# Mutating a minibinder against ribosomal protein bS6

The target, small ribosomal subunit protein bS6 from an unclassified Ignavibacteriota bacterium: MAERRRYETTLIINAALEDQEIDAVVSKVTKYIEDNGGEVENIKNAGRRRLAYPINKKYNGCYVHIQFLASSEFQTIYNKFLILEDTILRHLNLDLPDAMIEYRKQRDLEAGKVSTEKVEEKS

The starting 64-residue minibinder: GDEEDLEFLEISFDYLKFILVQSGSKDPDEIVDKFIKKIKKMGAIKDEKAAEKMKKILKKRLKQ

Predicted starting complex, target first:
């Protein structure tokens, strides 16, 4: 049985596209994942944000996060697919193991506790 | 600042911090160097100035 791992892709999509066109780009990516034996688990559109550097005189991108299951062999062809998509300005593919998800939850809880329990200390 | 992809910076830091904690590795500089090479090859960062700045920020934050 092919071993599947969880990954998270962050896409920066050309924000000059209409919302429907952005949805079509995301659908094209999720279809590519599923056509290659992957399983999309979650899609989060984080909205339009300012880019660190302009790309083709564009200062904004639309950020989309996709969590999915796939084989490690898929990552090479997936990266090539993303590079060739003109509407995707940048992408980042990272492993997202269960331990990483738990790590994020604990860090977020501790950050909330530190904020509410912040105490001024004089040495 | 307006020089950075805040999503990639924070996502990258979370990932590297997890790797450092999980593996027990004590060399944040090496972890960051390998990571930056990987994401440059992936195409996530194309500008050398952005890559060097991100590297310096990540190394500093991981040592804190």
């Amino acid at each position: 049985m092919a071993e599947r791992r969880r990954y998270e892709t962050t896409l920066i999509i050309n924000a000059a596209l209409e919302d429907q066109e952005i949805d079509a780009v995301v659908s094209k990516v999720t279809k590519y994942i599923e056509d290659n034996g992957g399983e999309v688990e979650n899609i989060k559109n984080a909205g339009r944000r300012r880019l660190a550097y302009p790309i083709n005189k564009k200062y904004n991108g639309c950020y989309v996060h996709i969590q999915f299951l796939a084989s490690s062999e898929f990552q090479t062809i997936y990266n090539k697919f993303l590079i060739l998509e003109d509407t995707i300005l940048r992408h980042l593919n990272l492993d997202l193991p269960d331990a990483m998800i738990e790590y994020r939850k604990q860090r977020d809880l501790e950050a909330g506790k530190v904020s509410t329990e912040k105490v001024e200390e004089k040495s | 600042g307006d020089e950075e992809d805040l999503e990639f910076l924070e996502i990258s830091f979370d990932y590297l911090k997890f790797i450092l904690v999980q593996s027990g590795s004590k060399d944040p500089d090496e972890i960051v160097d390998k990571f930056i090479k990987k994401i440059k090859k992936m195409g996530a960062i194309k500008d050398e100035k952005a890559a060097e700045k991100m590297k310096k920020i990540l190394k500093k934050r991981l040592k804190q």

The site spanned a target sheet, including T10, I12 and R90 through L94, and a helix carrying M100, Y103 and R107. The binder's first helix lay across both, while its second met the sheet around target H91. All structures and binding outcomes here were computed, and none was checked by experiment.

Each trial mutated the best binder so far, called the parent.

Trial 1. D5→F/F8→H/K17→W changed a loop residue that grazed target A52 and two first-helix residues: F8, nestled among target T10, I12 and R90 through L92, and K17, against target Y103. With these mutations, predicted affinity fell sharply. No reliable pose emerged, though a smaller, more polar ring at position 8 may have suited that patch poorly.

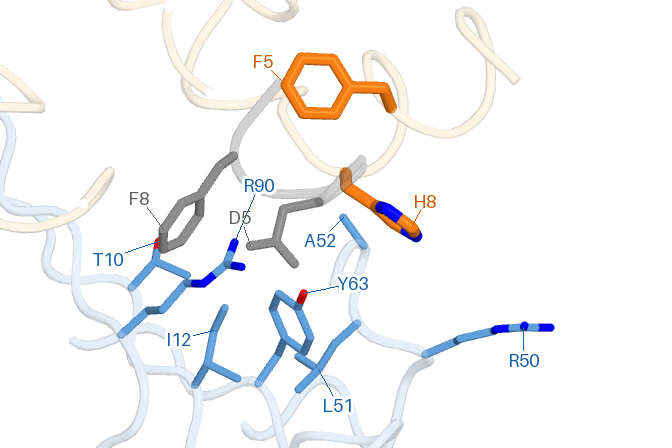
F8→H and D5→F overlaid on the parent's pose near target T10, I12, A52 and R90, with old side chains gray, new ones orange and target residues blue. The close-ups each come from a single predicted structure, whose polar contacts are dashed; some don't hold up in repeat predictions, and the text doesn't count them.

Trial 2. In E3→P/D14→E/M42→F, E3 had no steady partner, D14 formed a salt bridge with target R107, and second-helix M42 touched target L92 and N93. The mutations were predicted to destabilize the complex. E14 paired with both target R104 and R107, while F42 kept a backbone hydrogen bond to target H91 but shifted to N79. Lost sheet packing may have outweighed the extra salt bridge.

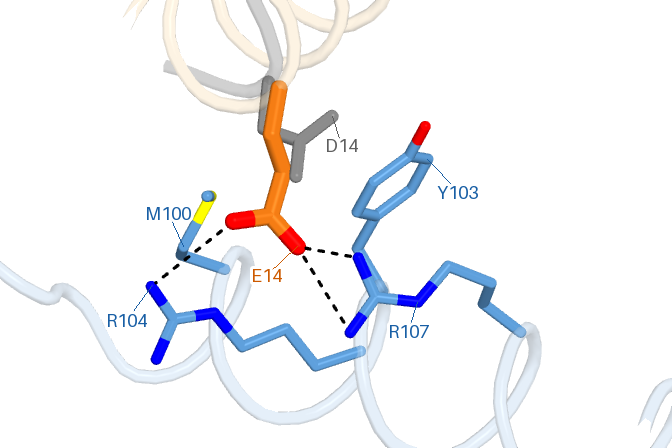
D14→E beside target M100, Y103, R104 and R107.

Trial 3. E3→R/D5→E/S12→R altered lightly engaged positions: D5 brushed target A52, and first-helix S12 brushed target L92. Modelled affinity decreased greatly relative to the parent. The binder could not be placed with confidence, leaving the cause unclear, although arginine may have been too bulky at position 12.

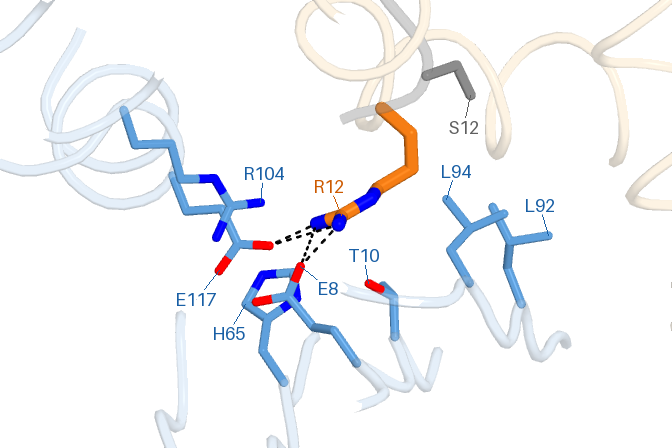
S12→R near target T10, H65, L92 and L94.

Trial 4. M42→E/K46→R/D47→S replaced the methionine on target L92 and N93 and two loop residues, of which only D47 grazed the target, at Y53. This variant likely won on binding and became the parent. E42 met target N79 and kept the backbone bond, while R46 lay against target R90 despite their like charges. Binder E7 gained a hydrogen bond to target Y63, and binder K38 one to the target N93 backbone, so the benefit may have been partly indirect.

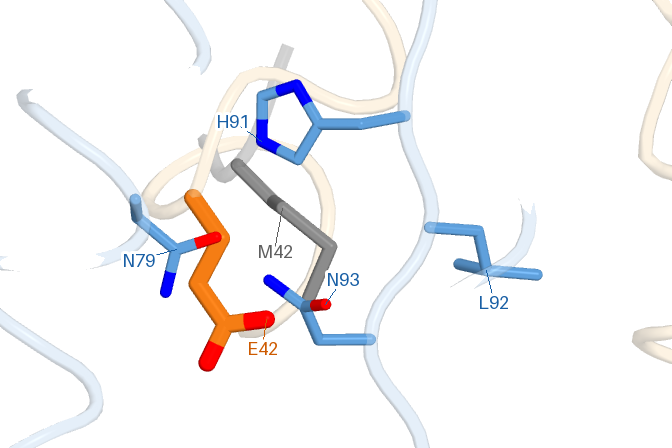
M42→E with target N79, H91, L92 and N93.

Trial 5. E7→R/A44→F changed a loop alanine on target L92 and a first-helix glutamate that hydrogen-bonded to target Y63 and the A52 and Y53 backbone. Predicted binding badly underperformed the parent's. There was no dependable pose, but arginine cannot accept hydrogen bonds as glutamate does, and phenylalanine may have crowded the loop.

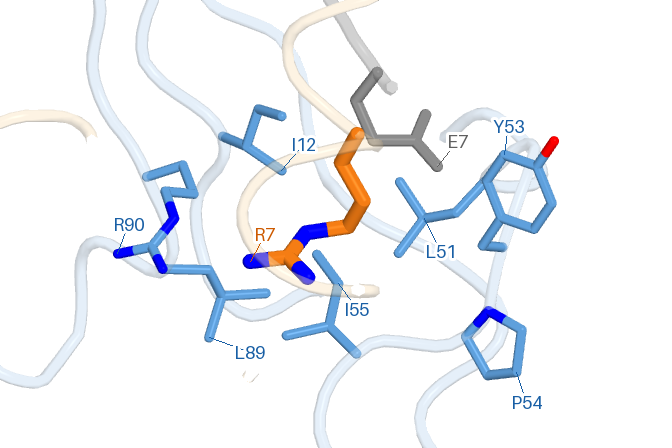
E7→R near target I12, L51 and Y53.

Trial 6. E7→R/F8→N removed the same glutamate along with the ring seated between target I12 and L92. The computed binding call was a large loss. R7 sat near target R49, and N8 hardly reached I12 or L92. Charge repulsion and lost hydrophobic packing probably both contributed.

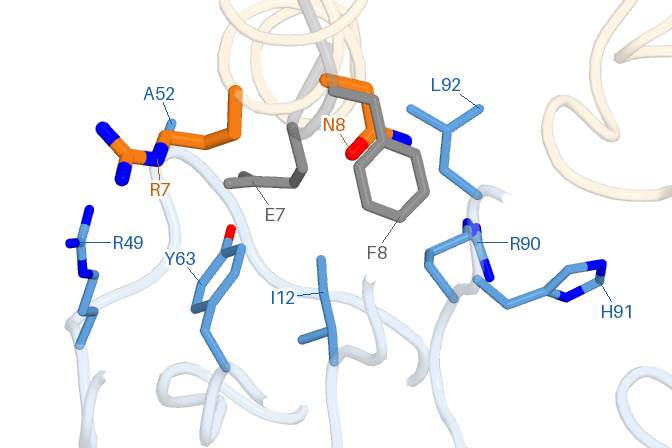
E7→R and F8→N among target I12, R49, Y63 and L92.

Trial 7. E7→F/F18→L/R46→L replaced that glutamate, the first-helix ring on target P97, A99, M100 and Y103, and the arginine on target R90. Expected affinity dropped steeply. F7 found hydrophobic neighbors, including target L51 and I55, but made none of the glutamate's hydrogen bonds. L18 no longer reached target P97, and binder K38 lost its bond to target N93. The new packing apparently could not repay these losses.

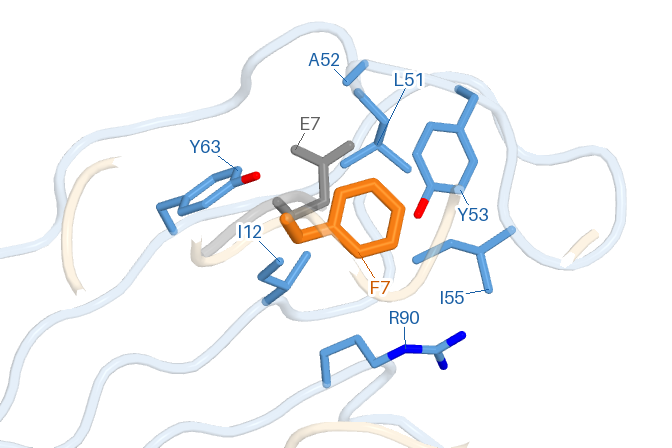
E7→F among target I12, L51, Y53 and I55.

Trial 8. E4→V/L6→P changed two residues around the start of the first helix, both just brushing target Y53. The pair stabilized the modelled complex and was carried forward. P6 rested on target A52, while V4 stayed marginal. Binder D5 now lay against target I12 and hydrogen-bonded to Y63, as binder E7 gave up its hold on target I12, L51 and the A52 backbone. Proline often suits a helix's first turn and may have encouraged this rearrangement.

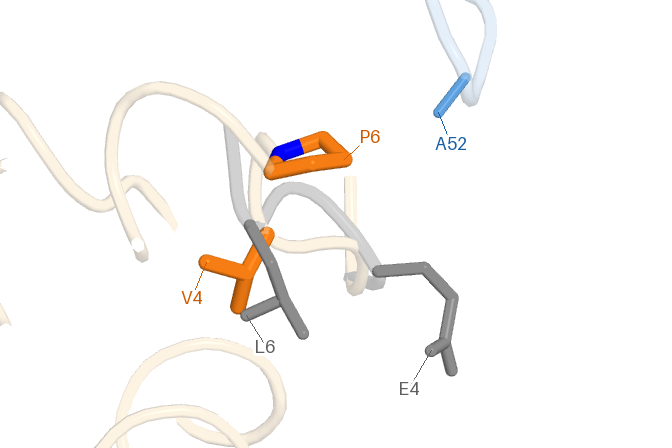
E4→V and L6→P near target A52, with the old binder overlaid on the new pose.

Trial 9. F8→L/F18→W/K38→R exchanged the rings on the target's sheet and helix, plus the second-helix lysine bonded to target N93. It likely tied on binding, and the parent stayed. L8 lost touch with target R90 and H91, W18 kept the same partners, and R38 added a salt bridge to target D95. Gains and losses may have cancelled.

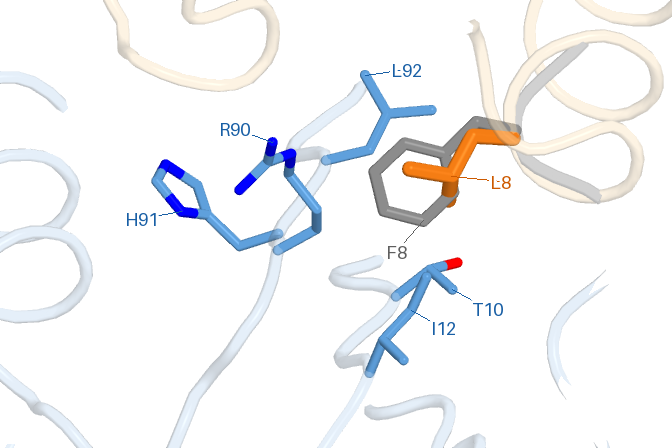
F8→L with target T10, I12, R90, H91 and L92.

Trial 10. In E3→H/I11→L/A44→T, E3 by now rested on target Y53, first-helix I11 on target T10 and L92, and A44 on L92. The variant outperformed the parent in predicted binding and replaced it. H3 and L11 kept those partners, while T44 added a hydrogen bond to the target H91 backbone. A small hydroxyl side chain engaging the strand was a plausible cause, though its effect was not isolated.

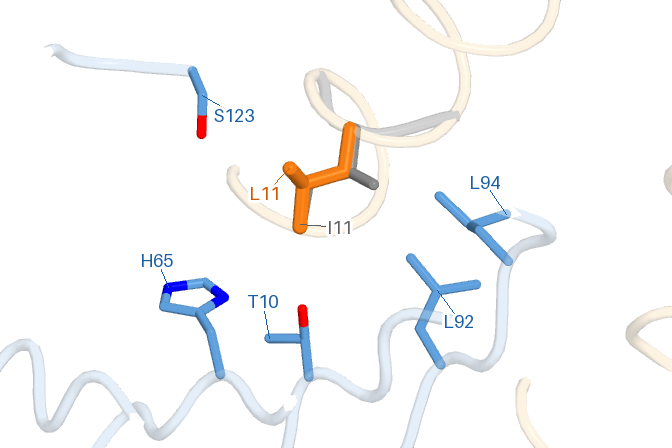
I11→L near target T10, H65, L92 and L94.

Trial 11. E7→K/L11→E/G43→K changed the glutamate, now salt-bridged to target R49, the leucine on target T10 and L92, and a loop glycine skimming target I83 and H91. The predicted result was a heavy loss, with no trustworthy pose. Reversing the charge facing R49 and pushing a carboxylate against L92 were both probable liabilities.

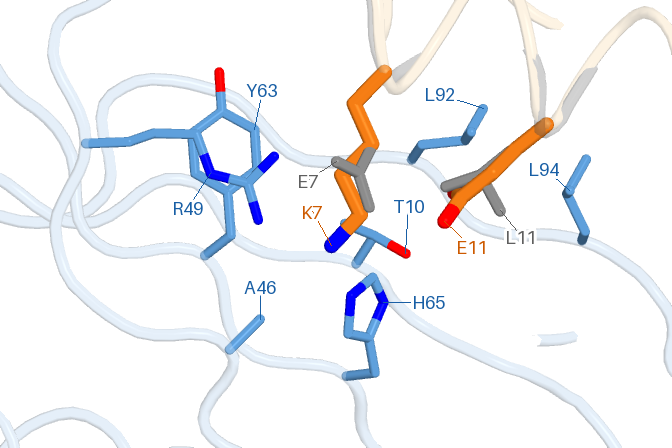
L11→E and E7→K overlaid on the parent's pose near target T10, R49, Y63 and L92.

Trial 12. H3→E/L11→I/R46→K restored starting residues at positions touching target Y53, the T10 and L92 pair, and R90, respectively. Computed affinity fell. E3 and I11 kept those contacts, but K46 no longer packed against R90 while remaining near its charge. Arginine's flat end group can stack on another arginine, which might explain an advantage over lysine, though the other reversions could also have mattered.

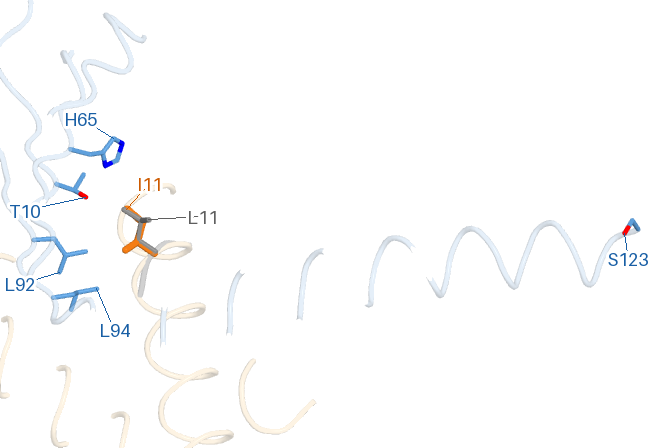
L11→I near target T10, H65, L92 and L94.

Trial 13. D5→W/Y15→W/R46→W replaced the aspartate bonded to target Y63, the first-helix tyrosine on target L94, D95 and M100, and the arginine on target R90. The modelled complex was strongly destabilized. W5 found new packing but lacked the Y63 bond, W15 bonded to the D95 backbone but left L94, and W46 had no steady partner. Bulk seemed a poor substitute for fit.

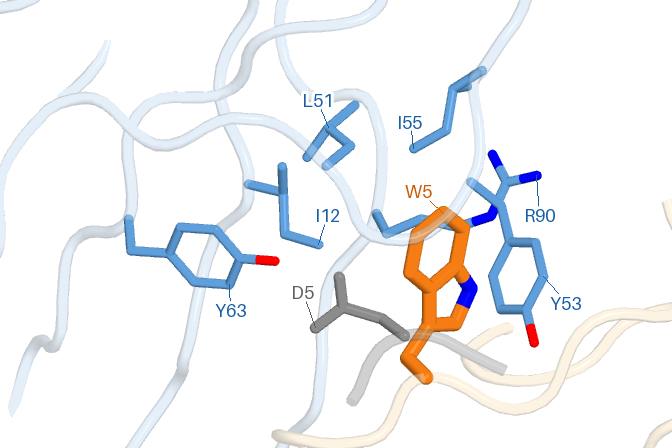
D5→W among target I12, I55, Y63 and R90.

Trial 14. Y15→I/E42→N changed the same tyrosine and the glutamate that touched target N79 and shared a backbone bond with target H91. Predicted affinity decreased greatly from the parent's. I15 lost target D95, N42 lost the H91 bond, and binder K38 let go of target N93, suggesting a looser grip along the strand.

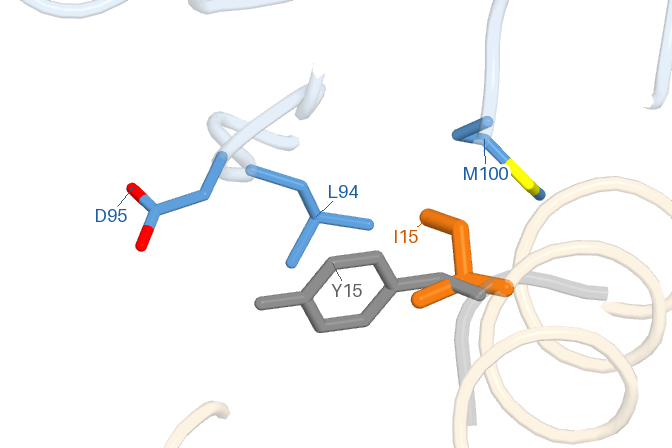
Y15→I beside target L94, D95 and M100.

Trial 15. V21→L/K63→R altered first- and third-helix residues with no steady target contact. Predicted binding was about level, so the parent was kept. L21 only grazed target Y103 and R63 found no lasting partner, so both were probably too peripheral to matter.

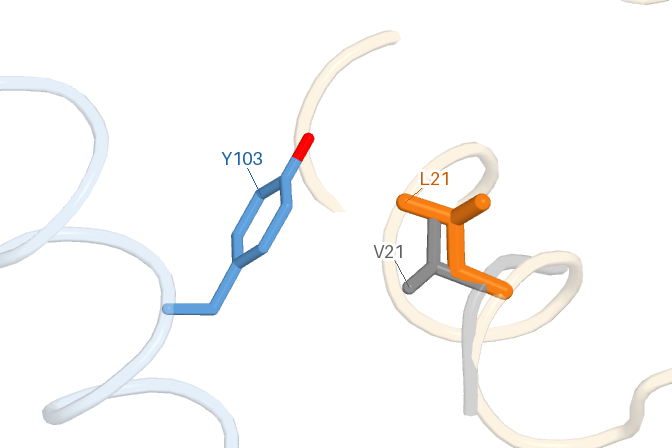
V21→L near target Y103.

Trial 16. E7→R/Y15→F/R46→K changed the binder's partners for target R49, the patch around L94, and R90. Modelled binding fell far short of the parent's. Without a credible pose the mutations were hard to separate, but a positive residue at position 7 was again a suspect.

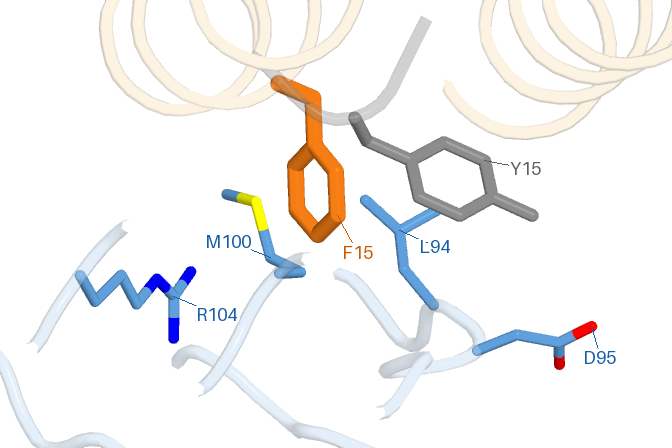
Y15→F near target L94, D95, M100 and R104.

The best design came from trial 10 and was predicted to bind far better than the start, with a confidently modelled interface. It carried E3→H/E4→V/L6→P/I11→L/M42→E/A44→T/K46→R/D47→S.

Its sequence: GDHVDPEFLELSFDYLKFILVQSGSKDPDEIVDKFIKKIKKEGTIRSEKAAEKMKKILKKRLKQ

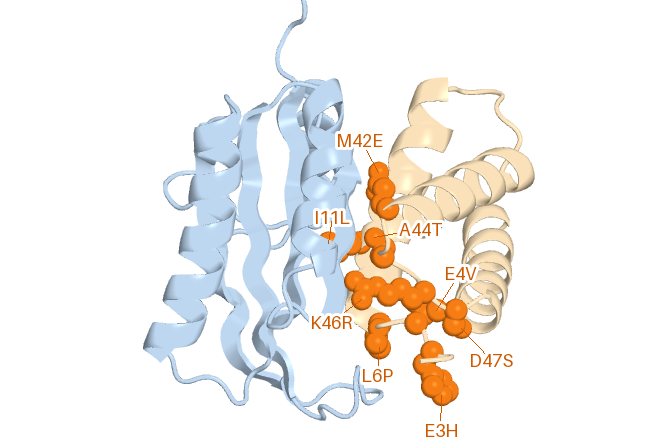
The final complex, with the target pale blue, the binder pale orange and side chains that differ from the start as orange spheres.

Because mutations always came in groups, preferences at single positions remained inferences. The predictions favored a hydrophobic face on the binder's first helix: F8 and L11 over target T10 and L92, Y15 on target L94 and M100, and F18 against the target helix. Leucine at 8 and tryptophan at 18 were tolerated alongside arginine at 38.

Around that face, they favored acidic binder residues, with D5 at target Y63, E7 at target R49 and D14 at target R107, and proline starting the helix at 6. Binder K38, T44 and the backbone of E42 supplied hydrogen bonds to the target strand at H91 and N93, with binder R46 lying on target R90. The predictions argued against positive or aromatic residues at binder position 7, polar residues at 8 or 11, bulky rings at 5, and replacing Y15 or R46.